Target, the PH domain of Xenopus laevis 1-phosphatidylinositol 4,5-bisphosphate phosphodiesterase delta-4: QLMQAGSPMRKVKSRSWKKQRYFKLQEDCMTIWYNSKKTGNTKSTFSISDIETVREGHQSEVLQSIAEEFKPELCFTIVFHGRRANLDLVANTPEEAQCWIQGLEKLIE

Starting design, an 80-residue minibinder: NKMRAKIVSIQIKILKRIISILSNITQRIDEKTFKLAMMGLAGTKRYKTLVKEQGTKVNILQTLNDILEKKQKELKRLQQ

Modelled complex:
């Protein structure tokens, strides 16, 4: 329910690149959408089937580099199959982070 | 025909303006929700109201972007 309503979370690429995005599970329960400012390529989505695993806390080099800024219960990483880069996220509340972590783990099953 | 292409072009300009306005509003909401979260206020009614408001506007933006994409494809066909 929360995942389908959507959550504001920070996408993190480095200590100096942390950008707010709004993430939501689409109605098909198979696609995660997040907003992009690009008009020519207007969709920023990934499939649940692309997700290998979800790692709670500071479980990536990127998130470890900002560990002093954000508590581990706010942080998680989506690991994709193949050579695709991880998606490192910081939620606004531990409750939102857990909802997404647990929800994604169930959808991957 | 030239008249249809002109109409579709105007529709595209209007859609882009509306999308821009809504996108800016969602960015301001994002700023407010993060500020509330950093203040320890993410559990409050104000935070929850802002997130709900953002979700509504994001749904509208998704619909408008789909319409815009459709009209941009139509304009391309009319100009061939």
């Amino acid at each position: 329910q929360l995942m389908q309503a959507g959550s504001p979370m920070r996408k993190v690429k480095s200590r100096s690149w942390k950008k707010q995005r709004y993430f939501k599970l689409q109605e098909d329960c198979m696609t995660i959408w997040y907003n992009s400012k690009k008009t020519g390529n207007t969709k920023s989505t990934f499939s649940i089937s692309d997700i290998e695993t979800v790692r709670e806390g500071h479980q990536s080099e990127v998130l470890q580099s900002i560990a002093e800024e954000f508590k581990p219960e706010l942080c998680f990483t989506i690991v994709f199959h193949g050579r695709r880069a991880n998606l490192d996220l910081v939620a606004n509340t531990p409750e939102e982070a857990q909802c997404w972590i647990q929800g994604l783990e169930k959808l991957i099953e | 025909n030239k008249m249809r292409a002109k109409i579709v072009s105007i529709q595209i300009k209007i859609l882009k303006r509306i999308i821009s306005i809504l996108s800016n509003i969602t960015q301001r909401i994002d700023e407010k929700t993060f500020k509330l979260a950093m203040m320890g206020l993410a559990g409050t009614k104000r935070y929850k109201t802002l997130v709900k408001e953002q979700g509504t506007k994001v749904n509208i933006l998704q619909t408008l972007n789909d319409i815009l994409e459709k009209k941009q494809k139509e304009l391309k066909r009319l100009q061939q």

The site lay mainly on the target's strands and loops. It included basic side chains (Arg10, Lys19, Arg21, Lys37), rings (Pro8, Tyr22, Trp33, Phe70) and polar groups (Gln20, Asn35, Asn92, Glu96). The binder faced it with two helices. All structures and outcomes here were predicted, and none came from measurement. Below, residues belong to the binder unless assigned to the target.

The first variant combined Phe34Arg and Ala37Gly in helix 1 with Asp66Pro in helix 2. The original residues had rested on target Arg10, rested on target Asn92 and grazed target Lys43, respectively. It scored level with the start, which remained the current lead. Arg34 lay against target Gln20, Gly37 hardly reached target Asn92, and Pro66 had no lasting partner. None of the old side chains seemed essential in this pose.

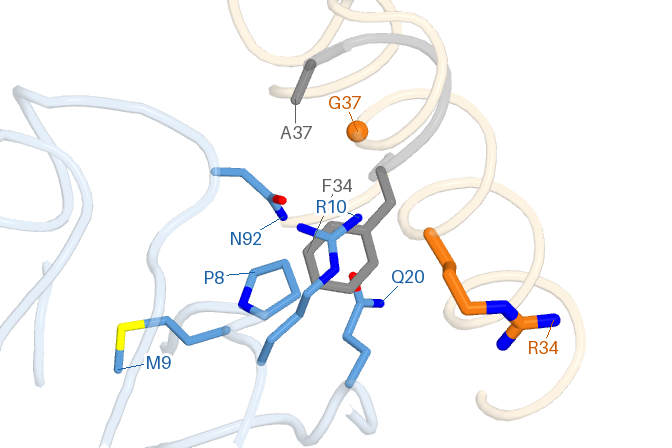
Phe34Arg and Ala37Gly near target Arg10, Gln20 and Asn92, with old side chains gray, new ones orange and target residues blue. Each close-up shows one of several predicted models, with close polar atoms joined by dashes; only those that persist from model to model count as bonds in the text.

Tyr47Trp, Val51Ala and Val58Gly all fell in helix 2. Tyr47 had hydrogen-bonded to target Asn92 and Glu96, while the valines covered target Pro8, Tyr22 and Trp33. Predicted binding was far weaker, and no reliable pose emerged. Losing the tyrosine hydroxyl, removing nonpolar surface or loosening the helix with glycine could each have contributed.

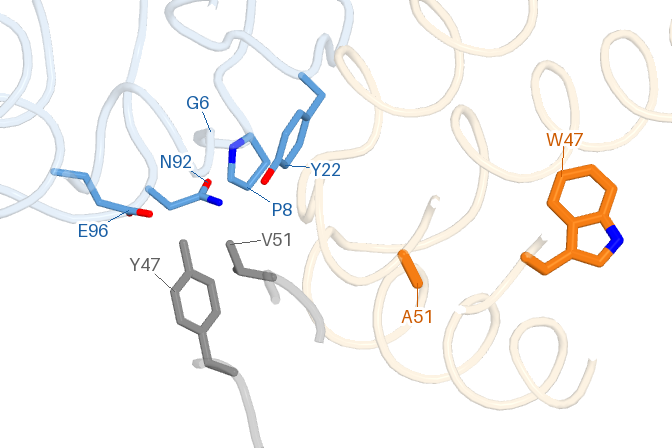
Tyr47Trp and Val51Ala laid onto the earlier pose, near target Pro8, Asn92 and Glu96.

Asn59Met and Asp66Ala replaced a hydrogen-bond partner of target Lys24 and a faint contact with target Lys43. This variant scored below the start and could not be placed with confidence. Since position 66 had already tolerated proline, the change at 59 was the likelier cause.

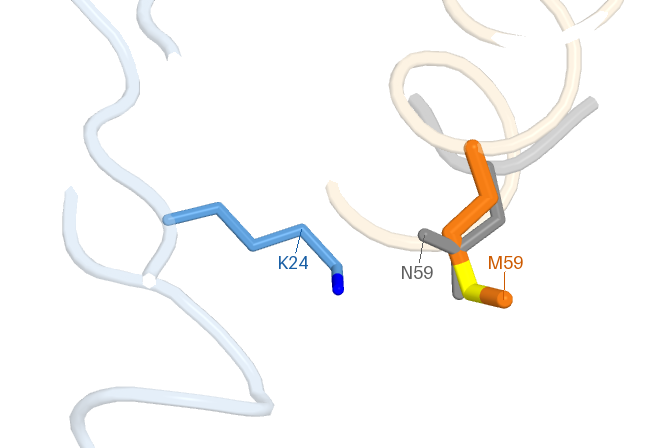
Asn59Met beside target Lys24.

Ser23Asp, Asp30Gly and Leu61Gln came next. Ser23 and Leu61 had lacked regular partners, whereas Asp30 had hydrogen-bonded to target Gln20. Predicted binding was far stronger, and the variant became the current lead. In a shifted pose, Asp23 formed a salt bridge with target Arg21 and lay against target Lys37. Gln61 hydrogen-bonded to the target's Asn35 and Ser36 backbone. Gly30 only brushed target Gln20, but neighbouring Glu31 gained a salt bridge with target Arg10. Giving two idle positions polar partners probably helped, though no substitution was tested alone.

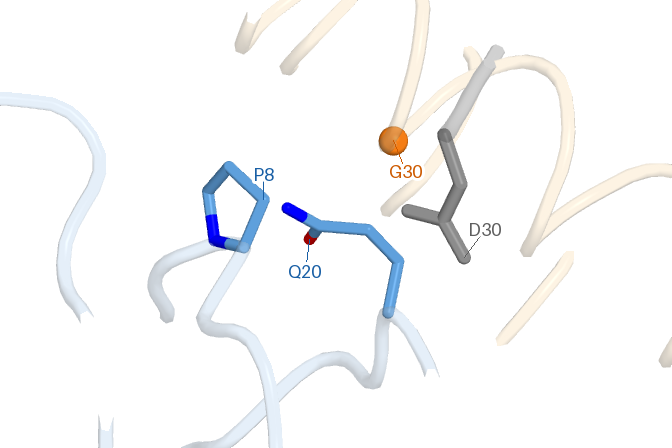
Asp30Gly near target Pro8 and Gln20.

Gln27Asp and Gln54Phe altered one residue on each helix. Gln27 had skimmed the target's Lys19, Gln20, Arg21 and Lys37, and Gln54 had leaned on target Tyr22. The pair scored above the current lead and was carried forward. Asp27 made a salt bridge with target Lys37, and Phe54 spread over the target's Pro8, Arg21 and Tyr22, although Asp23 lost its salt bridge. Another acid among basic residues, broader packing or both may have explained the gain.

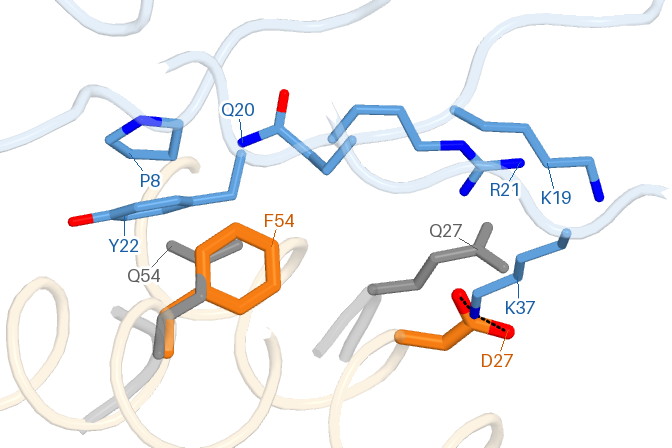
Gln54Phe and Gln27Asp among target Pro8, Arg21, Tyr22 and Lys37.

Asp27Gln removed the acid paired with target Lys37, while Asn59Asp and Gln62Asp placed acids where amides had bordered target Trp33. The result fell far below the current lead. The binder adopted a different pose, with Gln27 hydrogen-bonded to the target's Arg10 and Asn92, Asp62 paired with target Arg21, and Asp59 unengaged. Moving negative charge from helix 1 to helix 2 plausibly favored a poorer orientation.

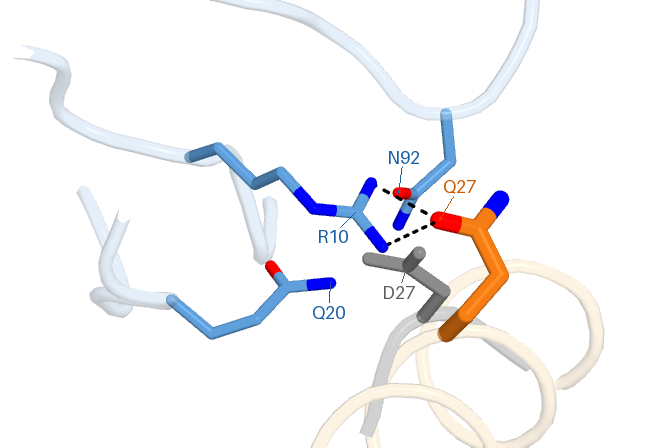
Asp27Gln near target Arg10, Gln20 and Asn92, with the old binder laid onto the new pose.

Another variant carried Glu31Asp, Gly55Leu and Asn59Gly. Glu31 had paired with target Arg10, Gly55 had grazed target Tyr22, and Asn59 had grazed the target's Lys24 and Trp33. Predicted binding weakened. Asp31 kept the salt bridge, Leu55 met target Tyr22 and Gly59 lost contact, while Asp27 gave up its bridge to target Lys37. The contacts revealed no single cause.

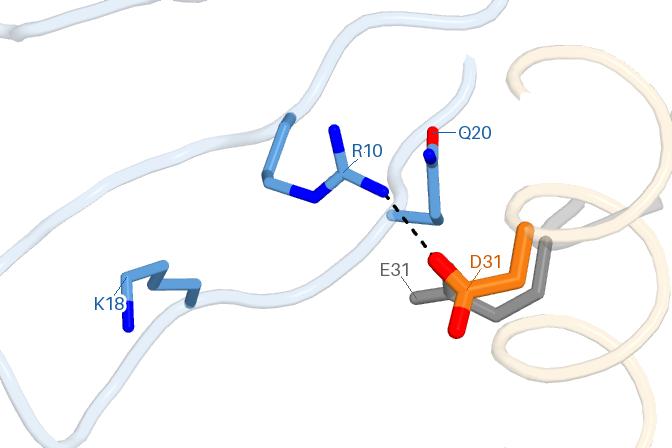
Glu31Asp near target Arg10, Lys18 and Gln20.

Asp23Thr, Glu31Leu and Glu69Leu exchanged three acids for neutral residues. Asp23 had contacted target Lys37 and Glu31 target Arg10, while Glu69 had been free. The variant scored far below the current lead. Thr23 still touched target Lys37, but Leu31 could form no salt bridge, and Leu69 scarcely reached target Asn41. Reduced attraction to a basic surface was a likely reason.

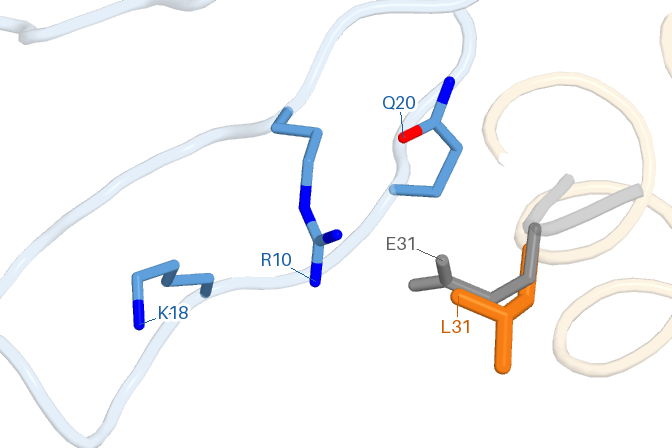
Glu31Leu beside target Arg10, Lys18 and Gln20.

Tyr47Thr, Gly55Leu and Gln62Ile were then combined. Tyr47 had bonded to the target's Asn92 and Glu96, Gly55 had sat near target Tyr22, and Gln62 on target Trp33. Modelled binding was much weaker, with no dependable pose. Threonine was probably too short to replace the tyrosine's hydrogen bonds, and Leu55 may have added crowding.

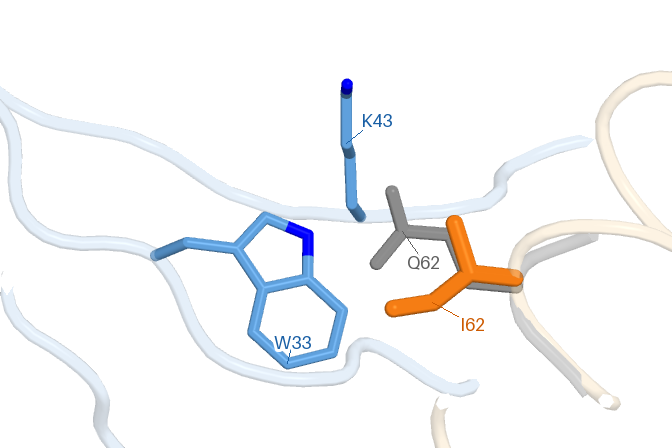
Gln62Ile laid onto the earlier pose, near target Trp33 and Lys43.

Phe34Leu, Ala37Glu and Asn65His followed. In the current lead, Phe34 lay on the target's Phe70 and Asn92, Ala37 on target Asn92, and Asn65 on target Thr42. This set scored far below it. The pose shifted, and Leu34 and Glu37 both met target Arg10, with Glu37 taking over Glu31's salt bridge. His65 touched the target's Thr42 and Lys43. The added acid may have drawn helix 1 out of position, so a new salt bridge was no assurance of a gain.

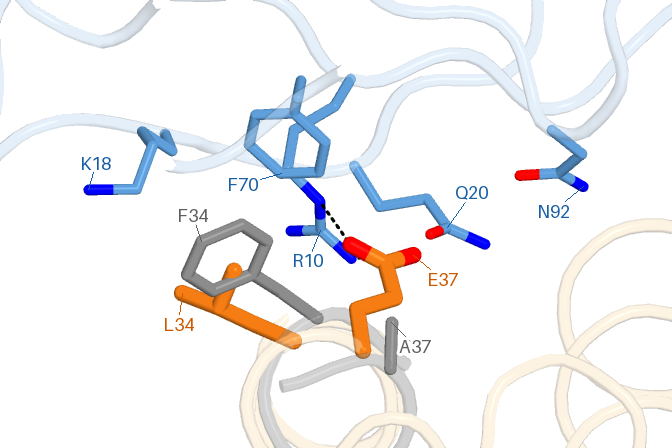
Phe34Leu and Ala37Glu near target Arg10, Phe70 and Asn92, with the old binder laid onto the new pose.

Phe34Leu was also tried with Asp23Trp and Val58Arg. Asp23 had adjoined target Lys37, Phe34 the target's Phe70 and Asn92, and Val58 the target's Tyr22, Trp33 and Asn35. Predicted binding proved far weaker. Trp23 stretched along target residues 35 to 37, Leu34 again turned to target Arg10, and Arg58 lacked the contact with target Trp33. Removing an acid and adding a base probably suited this positively charged site poorly.

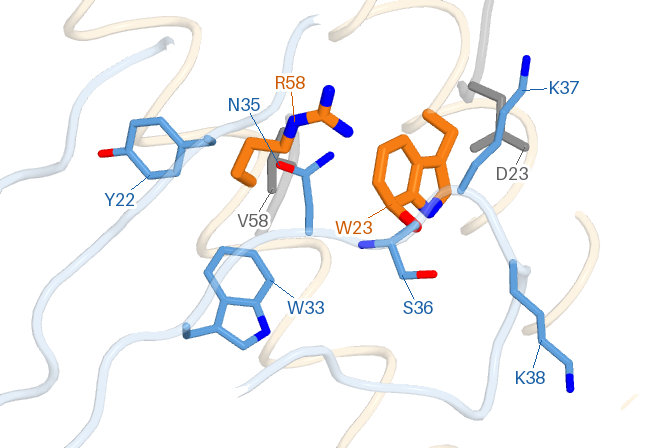
Val58Arg and Asp23Trp near target Tyr22, Trp33, Asn35 and Lys37.

Thr33Ser, Ala37Ile and Val58Leu mainly changed side-chain size. Thr33 had touched target Pro8 and hydrogen-bonded to the target's Gln20 and Asn92. Ala37 had faced that same asparagine, and Val58 the target's Tyr22, Trp33 and Asn35. The variant landed far below the current lead, and its placement was uncertain. There may have been little spare room at 37 or 58, and serine lacked threonine's methyl group for packing.

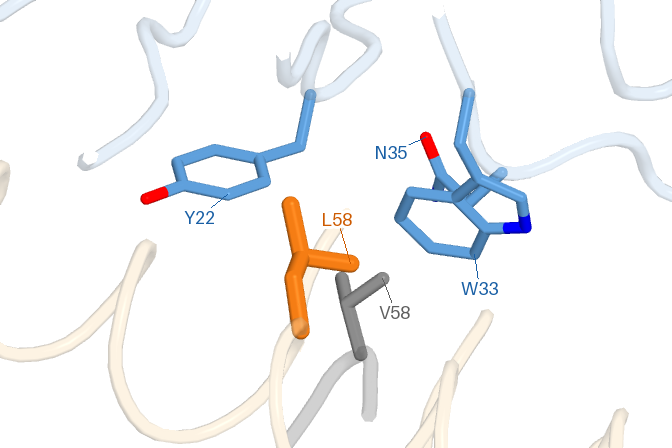
Val58Leu beside target Tyr22, Trp33 and Asn35.

Phe54Gln, Val58Ala and Gln62Val ran along one face of helix 2. Phe54 had covered the target's Pro8, Arg21 and Tyr22, Val58 the target's Tyr22, Trp33 and Asn35, and Gln62 target Trp33. Predicted binding was stronger, making this the current lead. Gln54 retained the target's Pro8 and Tyr22, Ala58 kept all the valine's partners, and Val62 reached the target's Trp33, Asn35 and Ser44. On helix 1, Asp23 now bridged the target's Lys19 and Arg21, while Asp27 lost its salt bridge. Smaller side chains may have let the binder settle more closely, and a ring at 54 was evidently dispensable.

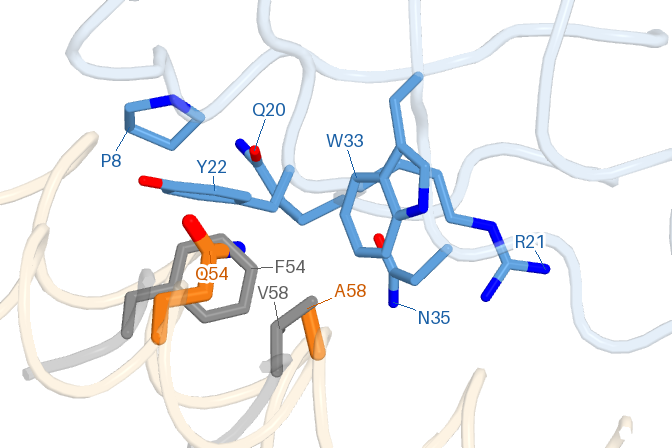
Phe54Gln and Val58Ala near target Pro8, Tyr22, Trp33 and Asn35.

The next variant held Asp27Tyr, Glu31Gly and Glu69Asp. Asp27 had contacted the target's Lys19 and Gln20 backbone, Glu31 had paired with target Arg10, and Glu69 had touched target Gly40. It scored far below the current lead and gave no trustworthy pose. Losing two acids from helix 1 seemed likelier to matter than shortening the one at 69.

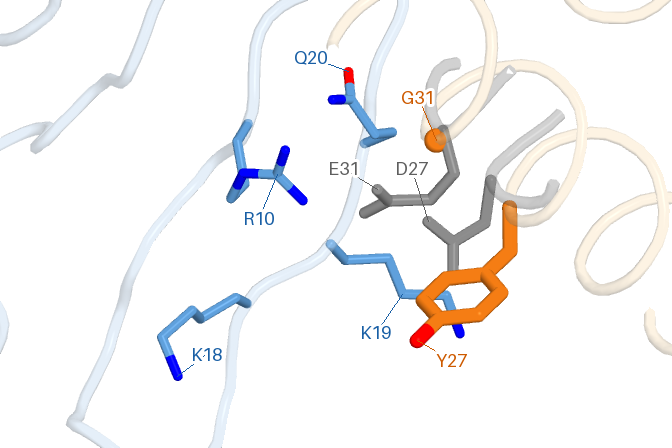
Asp27Tyr and Glu31Gly laid onto the earlier pose, near target Arg10, Lys19 and Gln20.

Asp27Leu, Phe34Val and Tyr47Asn replaced the partners of three target pairs: Lys19 and Gln20, Phe70 and Asn92, and Asn92 and Glu96. Computed binding was far weaker, and the pose was unresolved. Leucine offered no side-chain hydrogen bond, and the two shorter residues probably could not reach as far as the rings had.

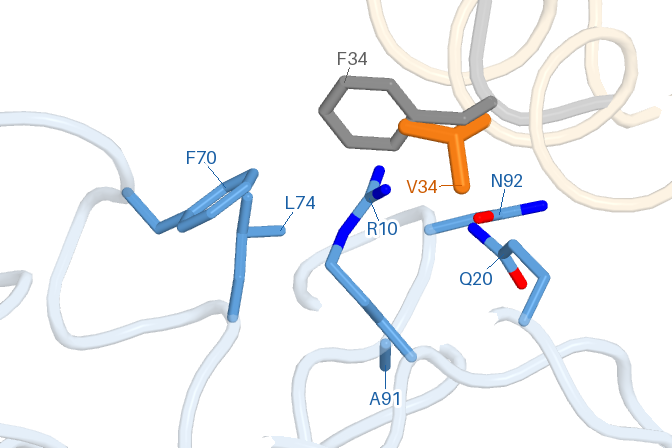
Phe34Val laid onto the earlier pose, near target Arg10, Phe70 and Asn92.

Ser20Tyr, Thr33Leu and Asn65His each added bulk. Ser20 had brushed target Lys37, while Thr33 and Asn65 had hydrogen-bonded to the target's Asn92 and Ser36 backbone, respectively. The combination scored far below the current lead, without a convincing pose. Lost hydrogen bonds or crowding could have been responsible.

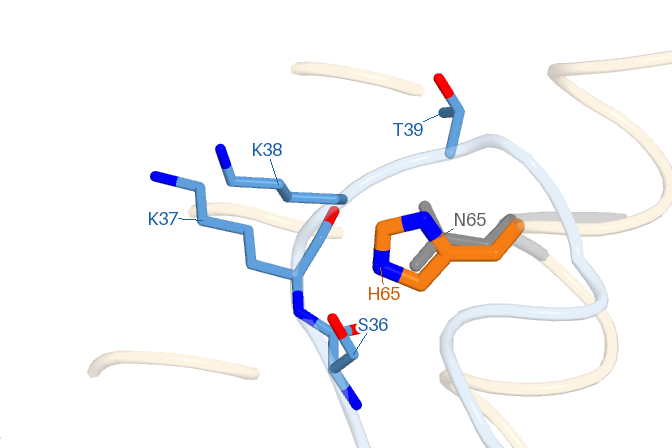
Asn65His laid onto the earlier pose, beside target Ser36 to Thr39.

Ser20Gln came with Asp27Gln and Tyr47His. Ser20 had lain near target Lys37, Asp27 against the target's Lys19 and Gln20, and Tyr47 against the target's Asn92 and Glu96. Predicted binding was much weaker, and no firm pose was found. As in earlier variants, suspicion fell on the missing charge at 27 and the missing hydroxyl at 47.

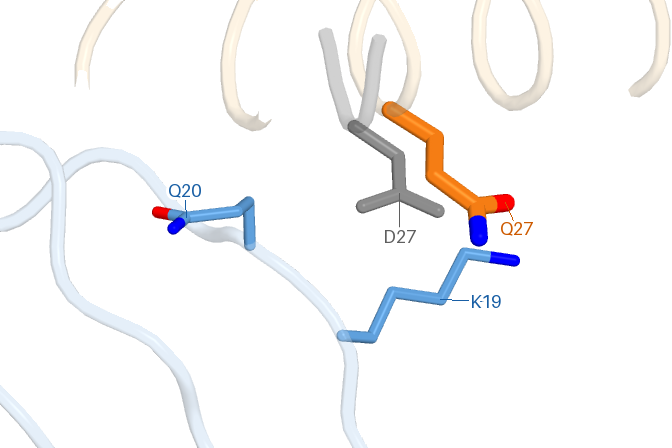
Asp27Gln laid onto the earlier pose, near target Lys19 and Gln20.

Thr33Ser, Gln54Asp and Gly55Leu were grouped around the target's Pro8 and Tyr22. Thr33 had touched the proline, Gln54 both rings, and Gly55 the tyrosine only lightly. This variant scored far below the current lead and could not be reliably positioned. A short, charged side chain may have fitted badly against the rings, though both other substitutions had also appeared in lower-scoring variants.

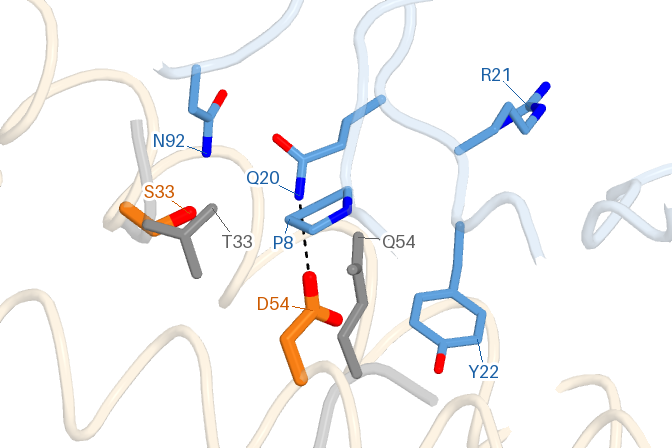
Gln54Asp and Thr33Ser near target Pro8, Tyr22 and Asn92.

The best design overall carried Ser23Asp, Gln27Asp, Asp30Gly, Val58Ala, Leu61Gln and Gln62Val, with position 54 back at glutamine. It scored far above the start, and its interface was predicted with confidence.

Final design: NKMRAKIVSIQIKILKRIISILDNITDRIGEKTFKLAMMGLAGTKRYKTLVKEQGTKANIQVTLNDILEKKQKELKRLQQ

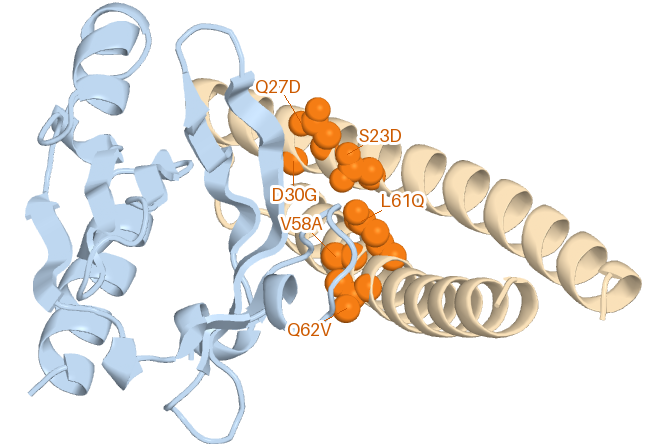
The whole final complex, with the target pale blue, the binder pale orange and side chains that differ from the start as orange spheres.

On helix 1, the predictions favored acids facing the target's basic residues: Asp23 by target Lys19 and Arg21, Asp27 by target Lys19, and Glu31 by target Arg10. On helix 2, they favored uncharged, modestly sized side chains over the target's Pro8, Tyr22 and Trp33, namely Val51, Gln54, Ala58 and Val62. Hydrogen bonds flanked this patch, with Thr33 and Tyr47 reaching target Asn92, Tyr47 also target Glu96, Thr26 and Gln61 target Asn35, and Asn65 the backbone of target Ser36. Phe34 supplied a ring against target Phe70, with small Ala37 nearby.

The predictions disfavored variants that removed helix 1's acids at 23, 27 or 31, put charge at 54, 58, 59 or 62, added bulk at 37, 55 or 58, or replaced Thr33, Tyr47 or Asn65. Because substitutions always came in groups, these preferences were better supported as a pattern than for any single position.